Scientist: This site on a bacterial endonuclease mixes exposed hydrophobic side chains with charged ones and runs into the C-terminal tail. How does a nanobody cover the greasy parts without stranding the charges?

The target sequence is MFYVYVLQSLKNGRLYTGSTNNLERRLSEHNAGQSKYTKHTAPFELVYKEVYNTRVDAFKREMFLKTGKGRDEIKKLLQAAVIQW

The starting nanobody, numbered sequentially along its chain, is QVQLVESGGGLVQPGGSLRLSCAASGSIPGVLSMGWYRQAPGEQRESVASMLSDGDTSYADSVKGRFTISRDNAKNTVALQMNSLKPEDTAVYYCHALAWVDGEFYHYWGQGTQVTVSS

This is the structural model for those sequences.
Amino acid sequence: MFYVYVLQSLKNGRLYTGSTNNLERRLSEHNAGQSKYTKHTAPFELVYKEVYNTRVDAFKREMFLKTGKGRDEIKKLLQAAVIQW
Amino acid sequence: QVQLVESGGGLVQPGGSLRLSCAASGSIPGVLSMGWYRQAPGEQRESVASMLSDGDTSYADSVKGRFTISRDNAKNTVALQMNSLKPEDTAVYYCHALAWVDGEFYHYWGQGTQVTVSS
């Protein structure tokens, strides 16, 4: 199983997108400052995820979500995922 | 203004159990995730357990297999069952919710409840 995920930094509010075969370990690495691009902006909250059968499909999705159109798509995905609590 | 209120904290011996509960004072629109953070003195606040709006859960490695997050059928509470407690679980535990409304993120935090695990 391969995951595409979106995080929000609790420090600066910005979104980060990635992909992994182990989502919990990757979140732990980001929150422990073990990623070059996220080490100064921990902690993070997971806000969205998708599951893919192959690494290639997850990577293609990750690359798309990092484009300008992909960022617009993320807003639509978040709106569709919300619930009333 | 909706408030998150934690309960269930306290003093417990190592190996013991506690159940934390978090209630919202009203309805929160736009929720993407809800969960628990904790903070020990001199440390950064860390995620303990979270539940996405679809019910999918995630846990910190240090609590996996011992802690269980759940949501009440009433939809206004989230709970954290903490088993096999260790002294290193000692911290203030905060309820948290993240919402997305009209293109903006909103964070809700409880005031925190103390959990102390001491022999």

Colleague: Every structure here, and the effect of every sequence change, is inferred from a prediction model rather than measured. Each candidate is compared with the parent sequence, the best design up to that point.

Scientist: Take G30->K/F105->H. In CDR1, G30 makes a backbone hydrogen bond with target I83, while F105 in CDR3 lies against target Q8, L15 and L78.

Colleague: Computed binding goes down sharply, and the model cannot place the nanobody with confidence. Lysine may crowd the backbone pairing, or histidine may be too polar for those leucines, but their effects cannot be separated.

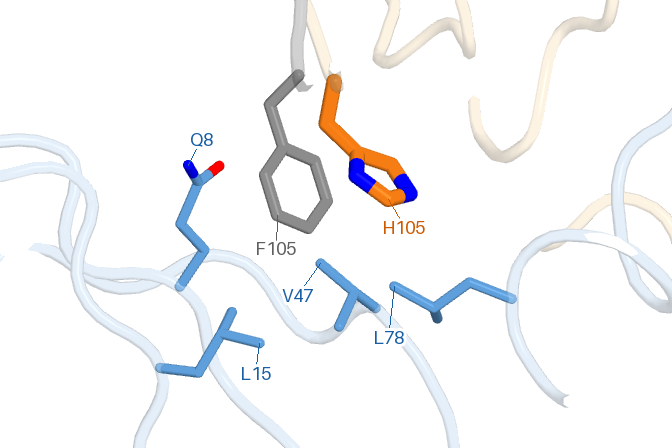
F105->H, overlaid on the parent's pose near target Q8, L15 and L78, with the old side chain gray, the new orange and target residues blue. These views use one predicted model apiece and draw its polar contacts as dashes; some don't hold up in repeat predictions, and the text doesn't count them.

Scientist: What about L32->F/M34->D in CDR1? L32 nestles among target L78, A81 and V82, and M34 touches target W85.

Colleague: That pair is computed to be very unfavorable, and no reliable pose emerges. Phenylalanine could be too bulky for its patch, and aspartate could put a poorly solvated charge beside the tryptophan.

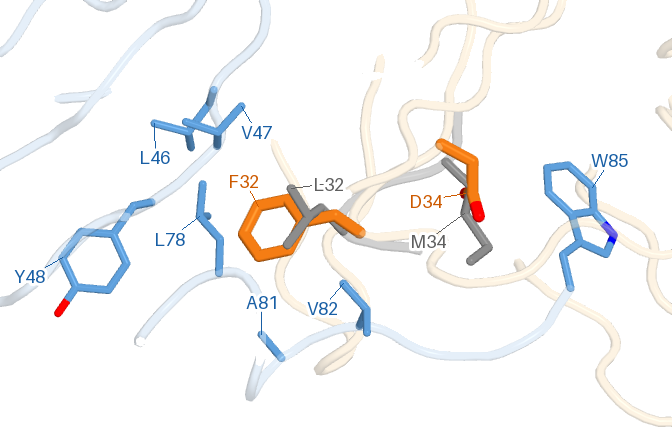
L32->F/M34->D with target L78, A81, V82 and W85.

Scientist: In CDR2, D56 forms a salt bridge with target K49. What does D56->T do?

Colleague: The candidate is more likely to bind, by the model, and becomes the parent sequence. Threonine hydrogen-bonds to K49 and rests against it, while binder D54 takes over the salt bridge. Binder L52 also reaches target Y48, and binder D61 bonds to target S28. The gain may come from keeping the lysine paired while improving the fit nearby.

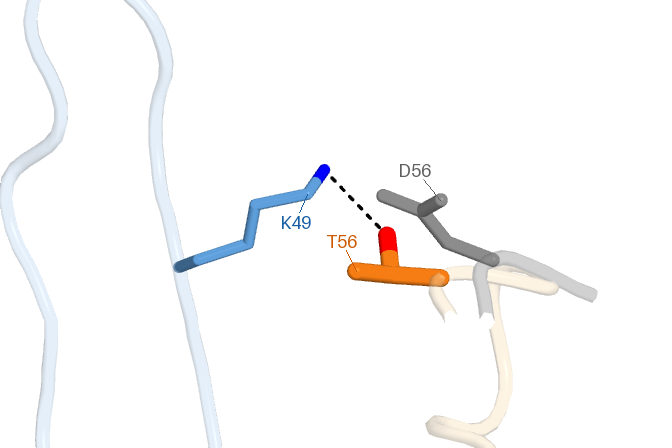
D56->T beside target K49.

Scientist: Consider P29->L/L32->I/S53->Q/S58->Q. P29 grazes target I83 and Q84, and L32 occupies its hydrophobic patch. In CDR2, S53 bonds to the target's A81 backbone and touches I83, while S58 skims target E24 and L27.

Colleague: Computed binding falls a long way. L29 brushes target V82, I32 shifts to target V47, Q53 to target W85, and Q58 meets target L27. Framework L4 loses W85, and binder S27 loses Q84. The tail appears to be reseated, though no single change can be blamed.

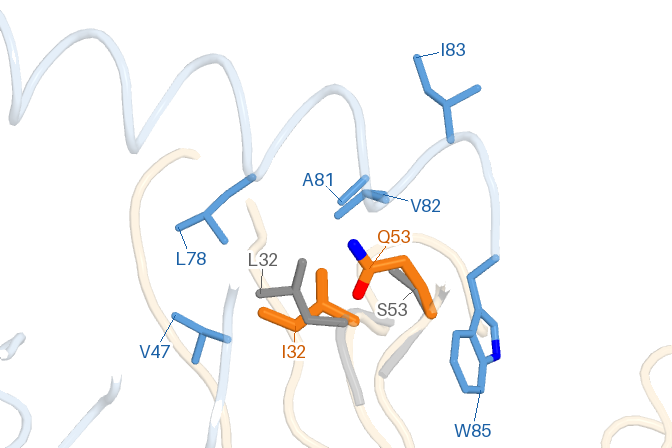
L32->I and S53->Q with target V47, A81, I83 and W85.

Scientist: And I28->M/L32->I? I28, in CDR1, both pairs with the backbone of target W85 and contacts that residue, while L32 touches target L78, A81 and V82.

Colleague: By the model, it is less likely to bind. M28 has no lasting contact, and I32 touches target V47 and V82 but leaves L78 and A81. W85 again moves from framework L4 toward framework R71. That recurrence suggests isoleucine's branching at 32 disturbs the tail, although it is never changed alone.

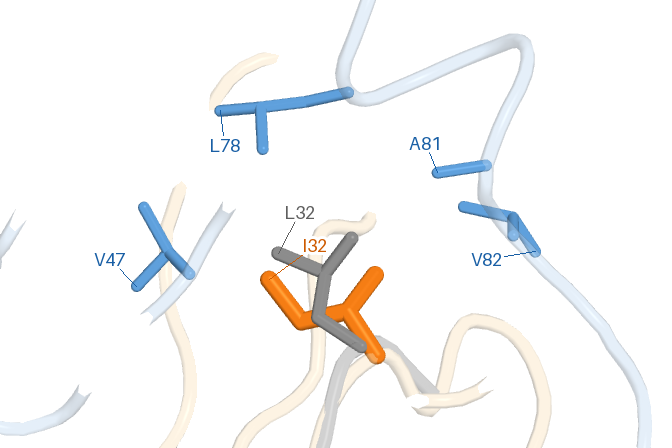
L32->I among target V47, L78, A81 and V82.

Scientist: Suppose we take F105->M alone, replacing the ring that covers target Q8, L15 and L78.

Colleague: Computed binding hardly moves, so the parent sequence stays. Methionine keeps Q8 and trades the leucines for target V47. A long, flexible hydrophobic side chain can apparently stand in for the ring.

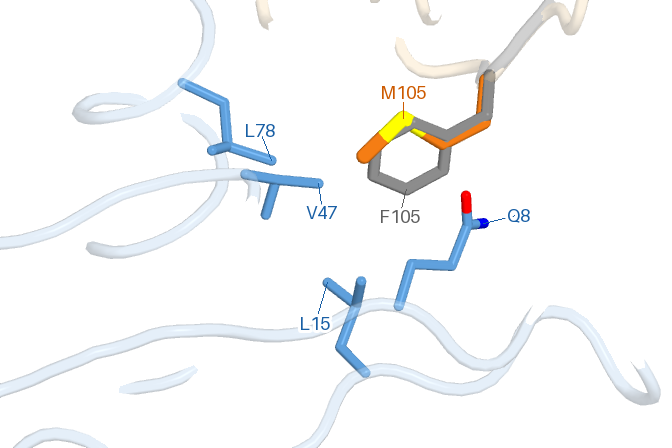
F105->M near target Q8, L15, V47 and L78.

Scientist: How does I28->F fare, given isoleucine's backbone bond and packing with target W85?

Colleague: It is computed to be about neutral and is not kept. Phenylalanine preserves both interactions. Framework C22 and N76 gain contacts with W85 while binder S27 loosens its hold on the tail, so gains and losses may cancel.

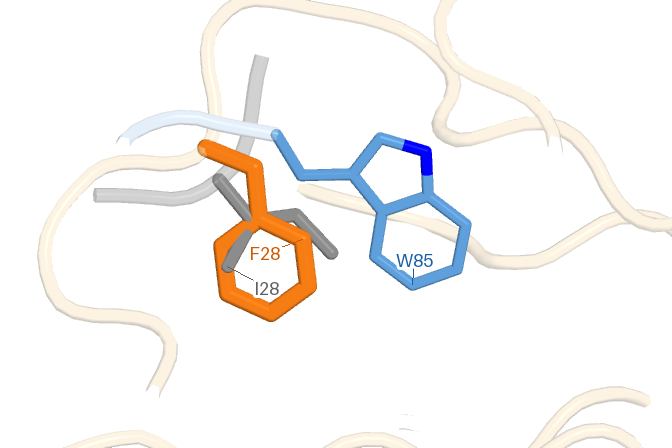
I28->F next to target W85.

Scientist: Now V31->I/S33->L/L52->F/T56->D. In CDR1, V31 pairs with the target's I83 backbone and touches I83 and W85, while S33 hydrogen-bonds to target E45. In CDR2, L52 spans target L46 through K49, and T56 bonds to K49.

Colleague: This candidate is far less likely to bind, by the model. I31 keeps valine's contacts, but L33 cannot hydrogen-bond to E45, and F52 retains only L46. D56 regains the K49 salt bridge as binder D54 loses it, and binder D61 approaches the like-charged target E24. Poorer strand coverage and charge matching plausibly both contribute.

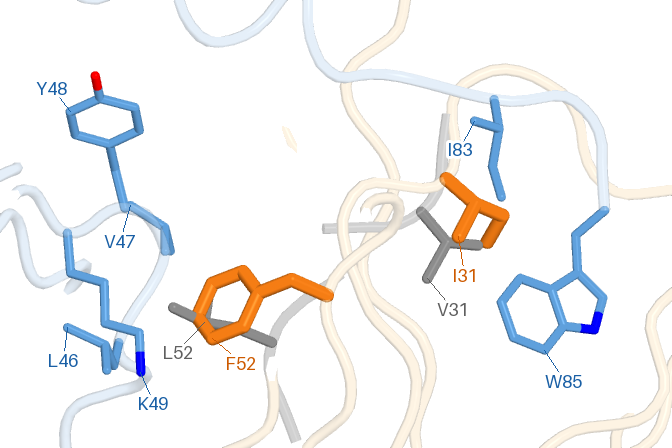
L52->F and V31->I with target L46 through K49, I83 and W85.

Scientist: In CDR3, L98 sits against target E45 and V47, and W100 against target K75, L78, Q79 and V82. What happens with L98->N/W100->Y?

Colleague: Computed binding goes up, and both changes enter the parent sequence. N98 hydrogen-bonds to target Q8 and still touches E45, while the smaller Y100 keeps L78 and Q79. Framework C22 and N76 engage target W85, though framework Y37 loses its E45 bond. An amide may suit these polar neighbors better than leucine, but the credit belongs to the pair.

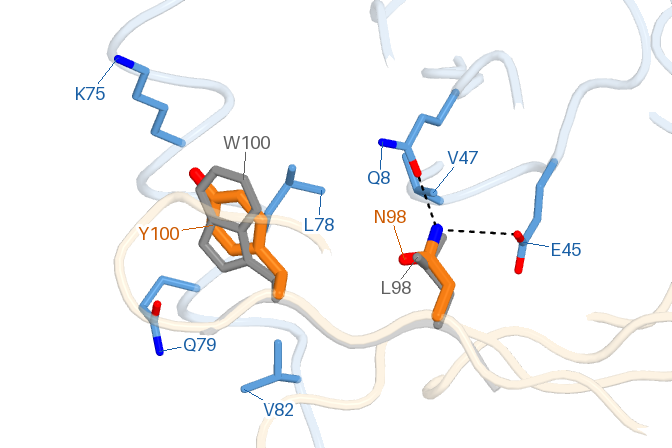
L98->N/W100->Y with target Q8, E45, L78 and Q79.

Scientist: Y59, in CDR2, bonds to target E24 through its backbone. Does Y59->K matter?

Colleague: The model finds it about as likely to bind, and tyrosine stays. The backbone bond survives, as it needs no particular side chain, but lysine forms no salt bridge with E24.

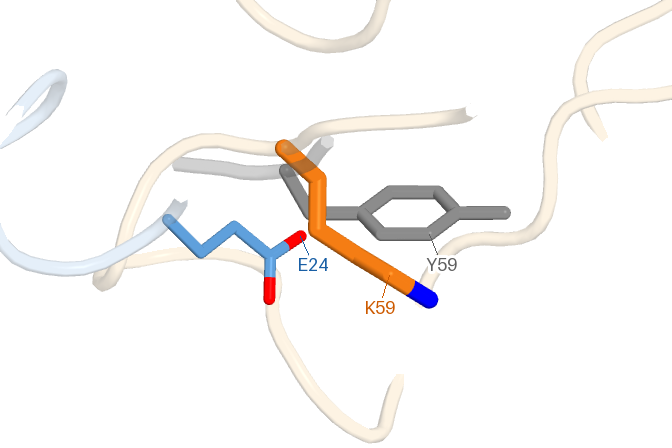
Y59->K beside target E24.

Scientist: Take V31->F/T56->W/Y59->N/F105->L. On the target, V31 holds I83 and W85, T56 bonds to K49, Y59 bonds to E24, and F105 covers Q8, L15 and L78.

Colleague: Together they are computed to be strongly unfavorable. F31 and N59 keep their backbone bonds, but F31 stops packing against I83. W56 spreads across target L23, E24, L46 and K49 without the hydrogen bond, and L105 touches only Q8. Framework L4 and C22 lose W85. Extra bulk seems a poor exchange for that anchoring.

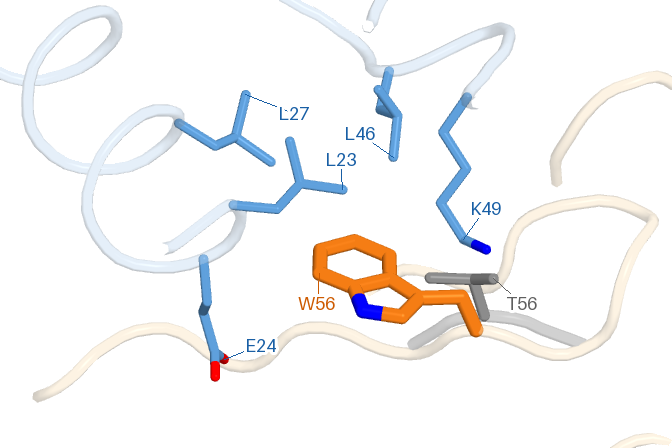
T56->W with target L23, E24, L46 and K49.

Scientist: What of S27->M/L32->F/S58->A/A97->W? S27, in CDR1, hydrogen-bonds to target Q84 and W85. L32 contacts target V47, L78, A81 and V82, S58 skims target E24 and L27, and A97 in CDR3 touches target W85.

Colleague: Computed binding drops steeply. M27 forfeits the hydrogen bonds, F32 keeps only V47 and V82, and A58 remains peripheral. W97 still meets W85, but binder L4 and C22 lose it, as does the I28 backbone. The larger side chains may push the tryptophan out of its pocket.

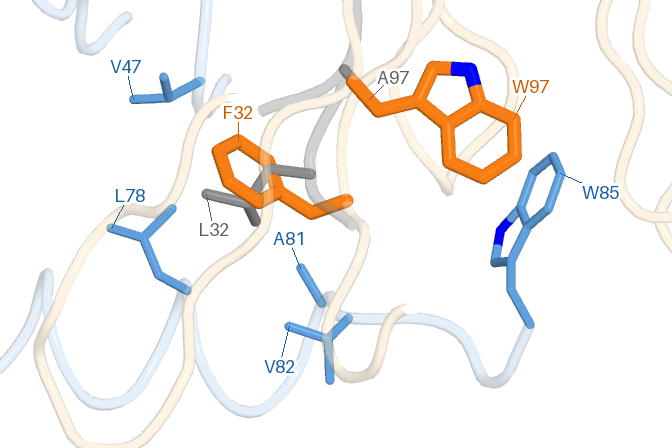
L32->F and A97->W with target V47, L78, V82 and W85.

Scientist: Consider M34->Q/S58->T/Y59->R/E104->Q. M34 touches target W85, S58 lies loosely by target E24 and L27, and Y59 has its backbone bond to E24. E104, in CDR3, has no consistent partner.

Colleague: The set is computed to be favorable and carries forward into the parent sequence. Q34 keeps W85, which framework A24 now touches too. T58 settles against E24 and L27, R59 adds a salt bridge to E24, and Q104 remains unengaged. Arginine's guanidinium may reach the carboxylate where lysine's amine does not, although no change is isolated here.

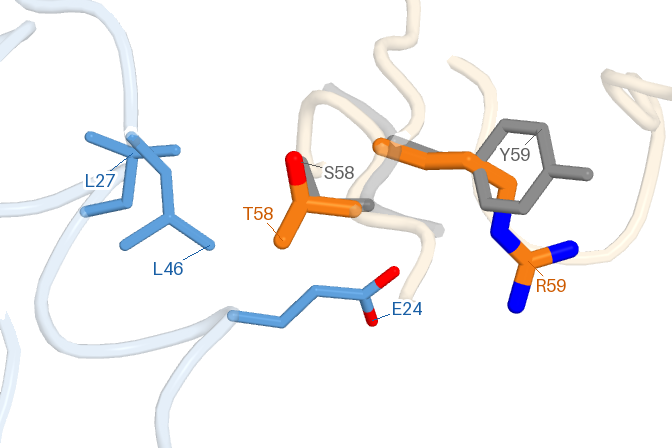
S58->T and Y59->R near target E24 and L27.

Scientist: And T58->Q/F105->I? T58 rests on target E24 and L27, and F105 on target Q8, L15 and L78.

Colleague: That makes the nanobody less likely to bind, by the model. Q58 adds target L23, L46 and a bond to the E24 backbone. I105 keeps Q8 and swaps the leucines for target V47, while binder N98 loses target Q8 and E45. Methionine makes the same swap harmlessly, so the disturbance of N98 is a likelier explanation.

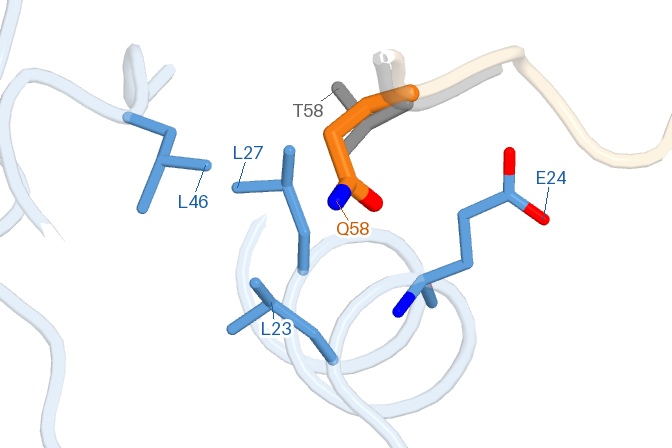
T58->Q with target L23, E24, L27 and L46.

Scientist: How about G30->D/T56->P? G30 pairs with the target's I83 backbone, and T56 bonds to target K49.

Colleague: Computed binding goes down. D30 keeps the pairing but brings a charge against hydrophobic target V82, and P56 touches K49 without a hydrogen bond. Binder C22, V31 and L32 each lose some packing on the target. Either change could be responsible.

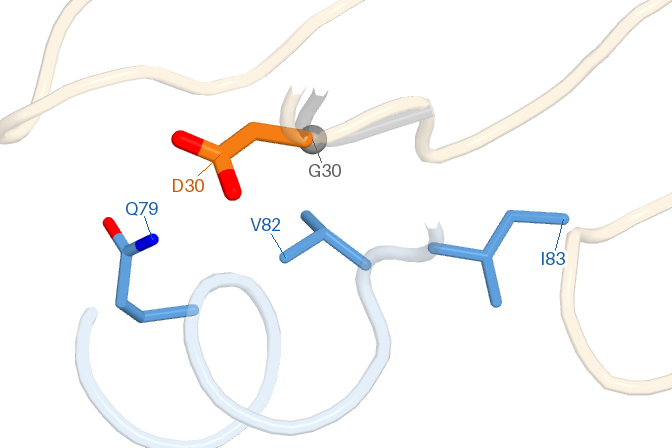
G30->D near target V82 and I83.

Scientist: V31 now pairs with target I83 and packs against it. What does V31->I do alone?

Colleague: Computed binding is essentially unchanged, so valine stays. Isoleucine keeps I83 and reaches target W85, while binder L32 loses target A81. The extra carbon seems only to redistribute the packing.

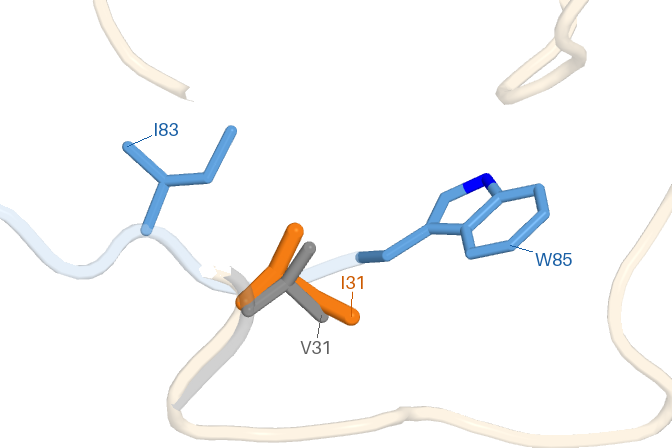
V31->I with target I83 and W85.

Scientist: Which design comes out best overall?

Colleague: The one carrying M34->Q/D56->T/S58->T/Y59->R/L98->N/W100->Y/E104->Q. It has a confidently modelled interface and is far more likely to bind than the start, by the model.

Its sequence is QVQLVESGGGLVQPGGSLRLSCAASGSIPGVLSQGWYRQAPGEQRESVASMLSDGTTTRADSVKGRFTISRDNAKNTVALQMNSLKPEDTAVYYCHANAYVDGQFYHYWGQGTQVTVSS

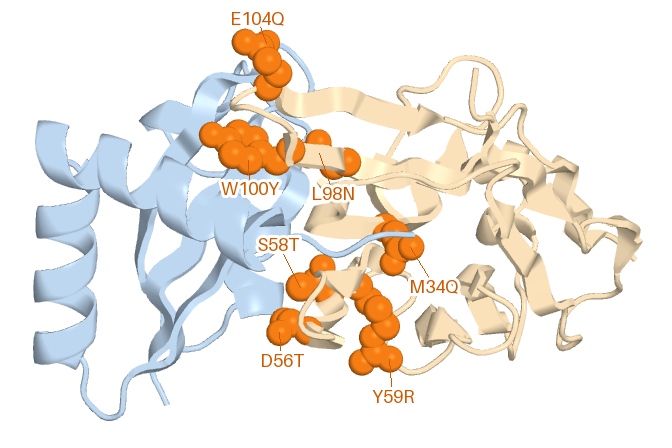
The whole final complex, with the target pale blue, the binder pale orange and side chains that differ from the start as orange spheres.

Scientist: So what does this target want from a binder?

Colleague: The predictions favor enclosing the target's tail. Binder positions 28, 30 and 31 pair with its backbone, S27 bonds to target Q84, and binder L4, C22, A24, Q34, N76, V78 and A97 surround target W85. A hydrophobic residue suits 28, and valine or isoleucine suits 31. Leucine is favored at 32 and 52, covering the target's helix and strand, and phenylalanine or methionine at 105.

Around that core, the predictions favor matched polar partners. Binder D54 and T56 meet target K49, binder R59 and K64 meet target E24, binder S33 meets target E45, and binder N98 and H107 meet target Q8.

They disfavor candidates with charge at 30 or 34, replacements for L32, bulk at 97, or no hydroxyl at 33 or 56. Most of those warnings come from combined changes, so each is tentative. Extra contacts do not raise predicted binding when they come with a looser hold on the tail or on those polar partners.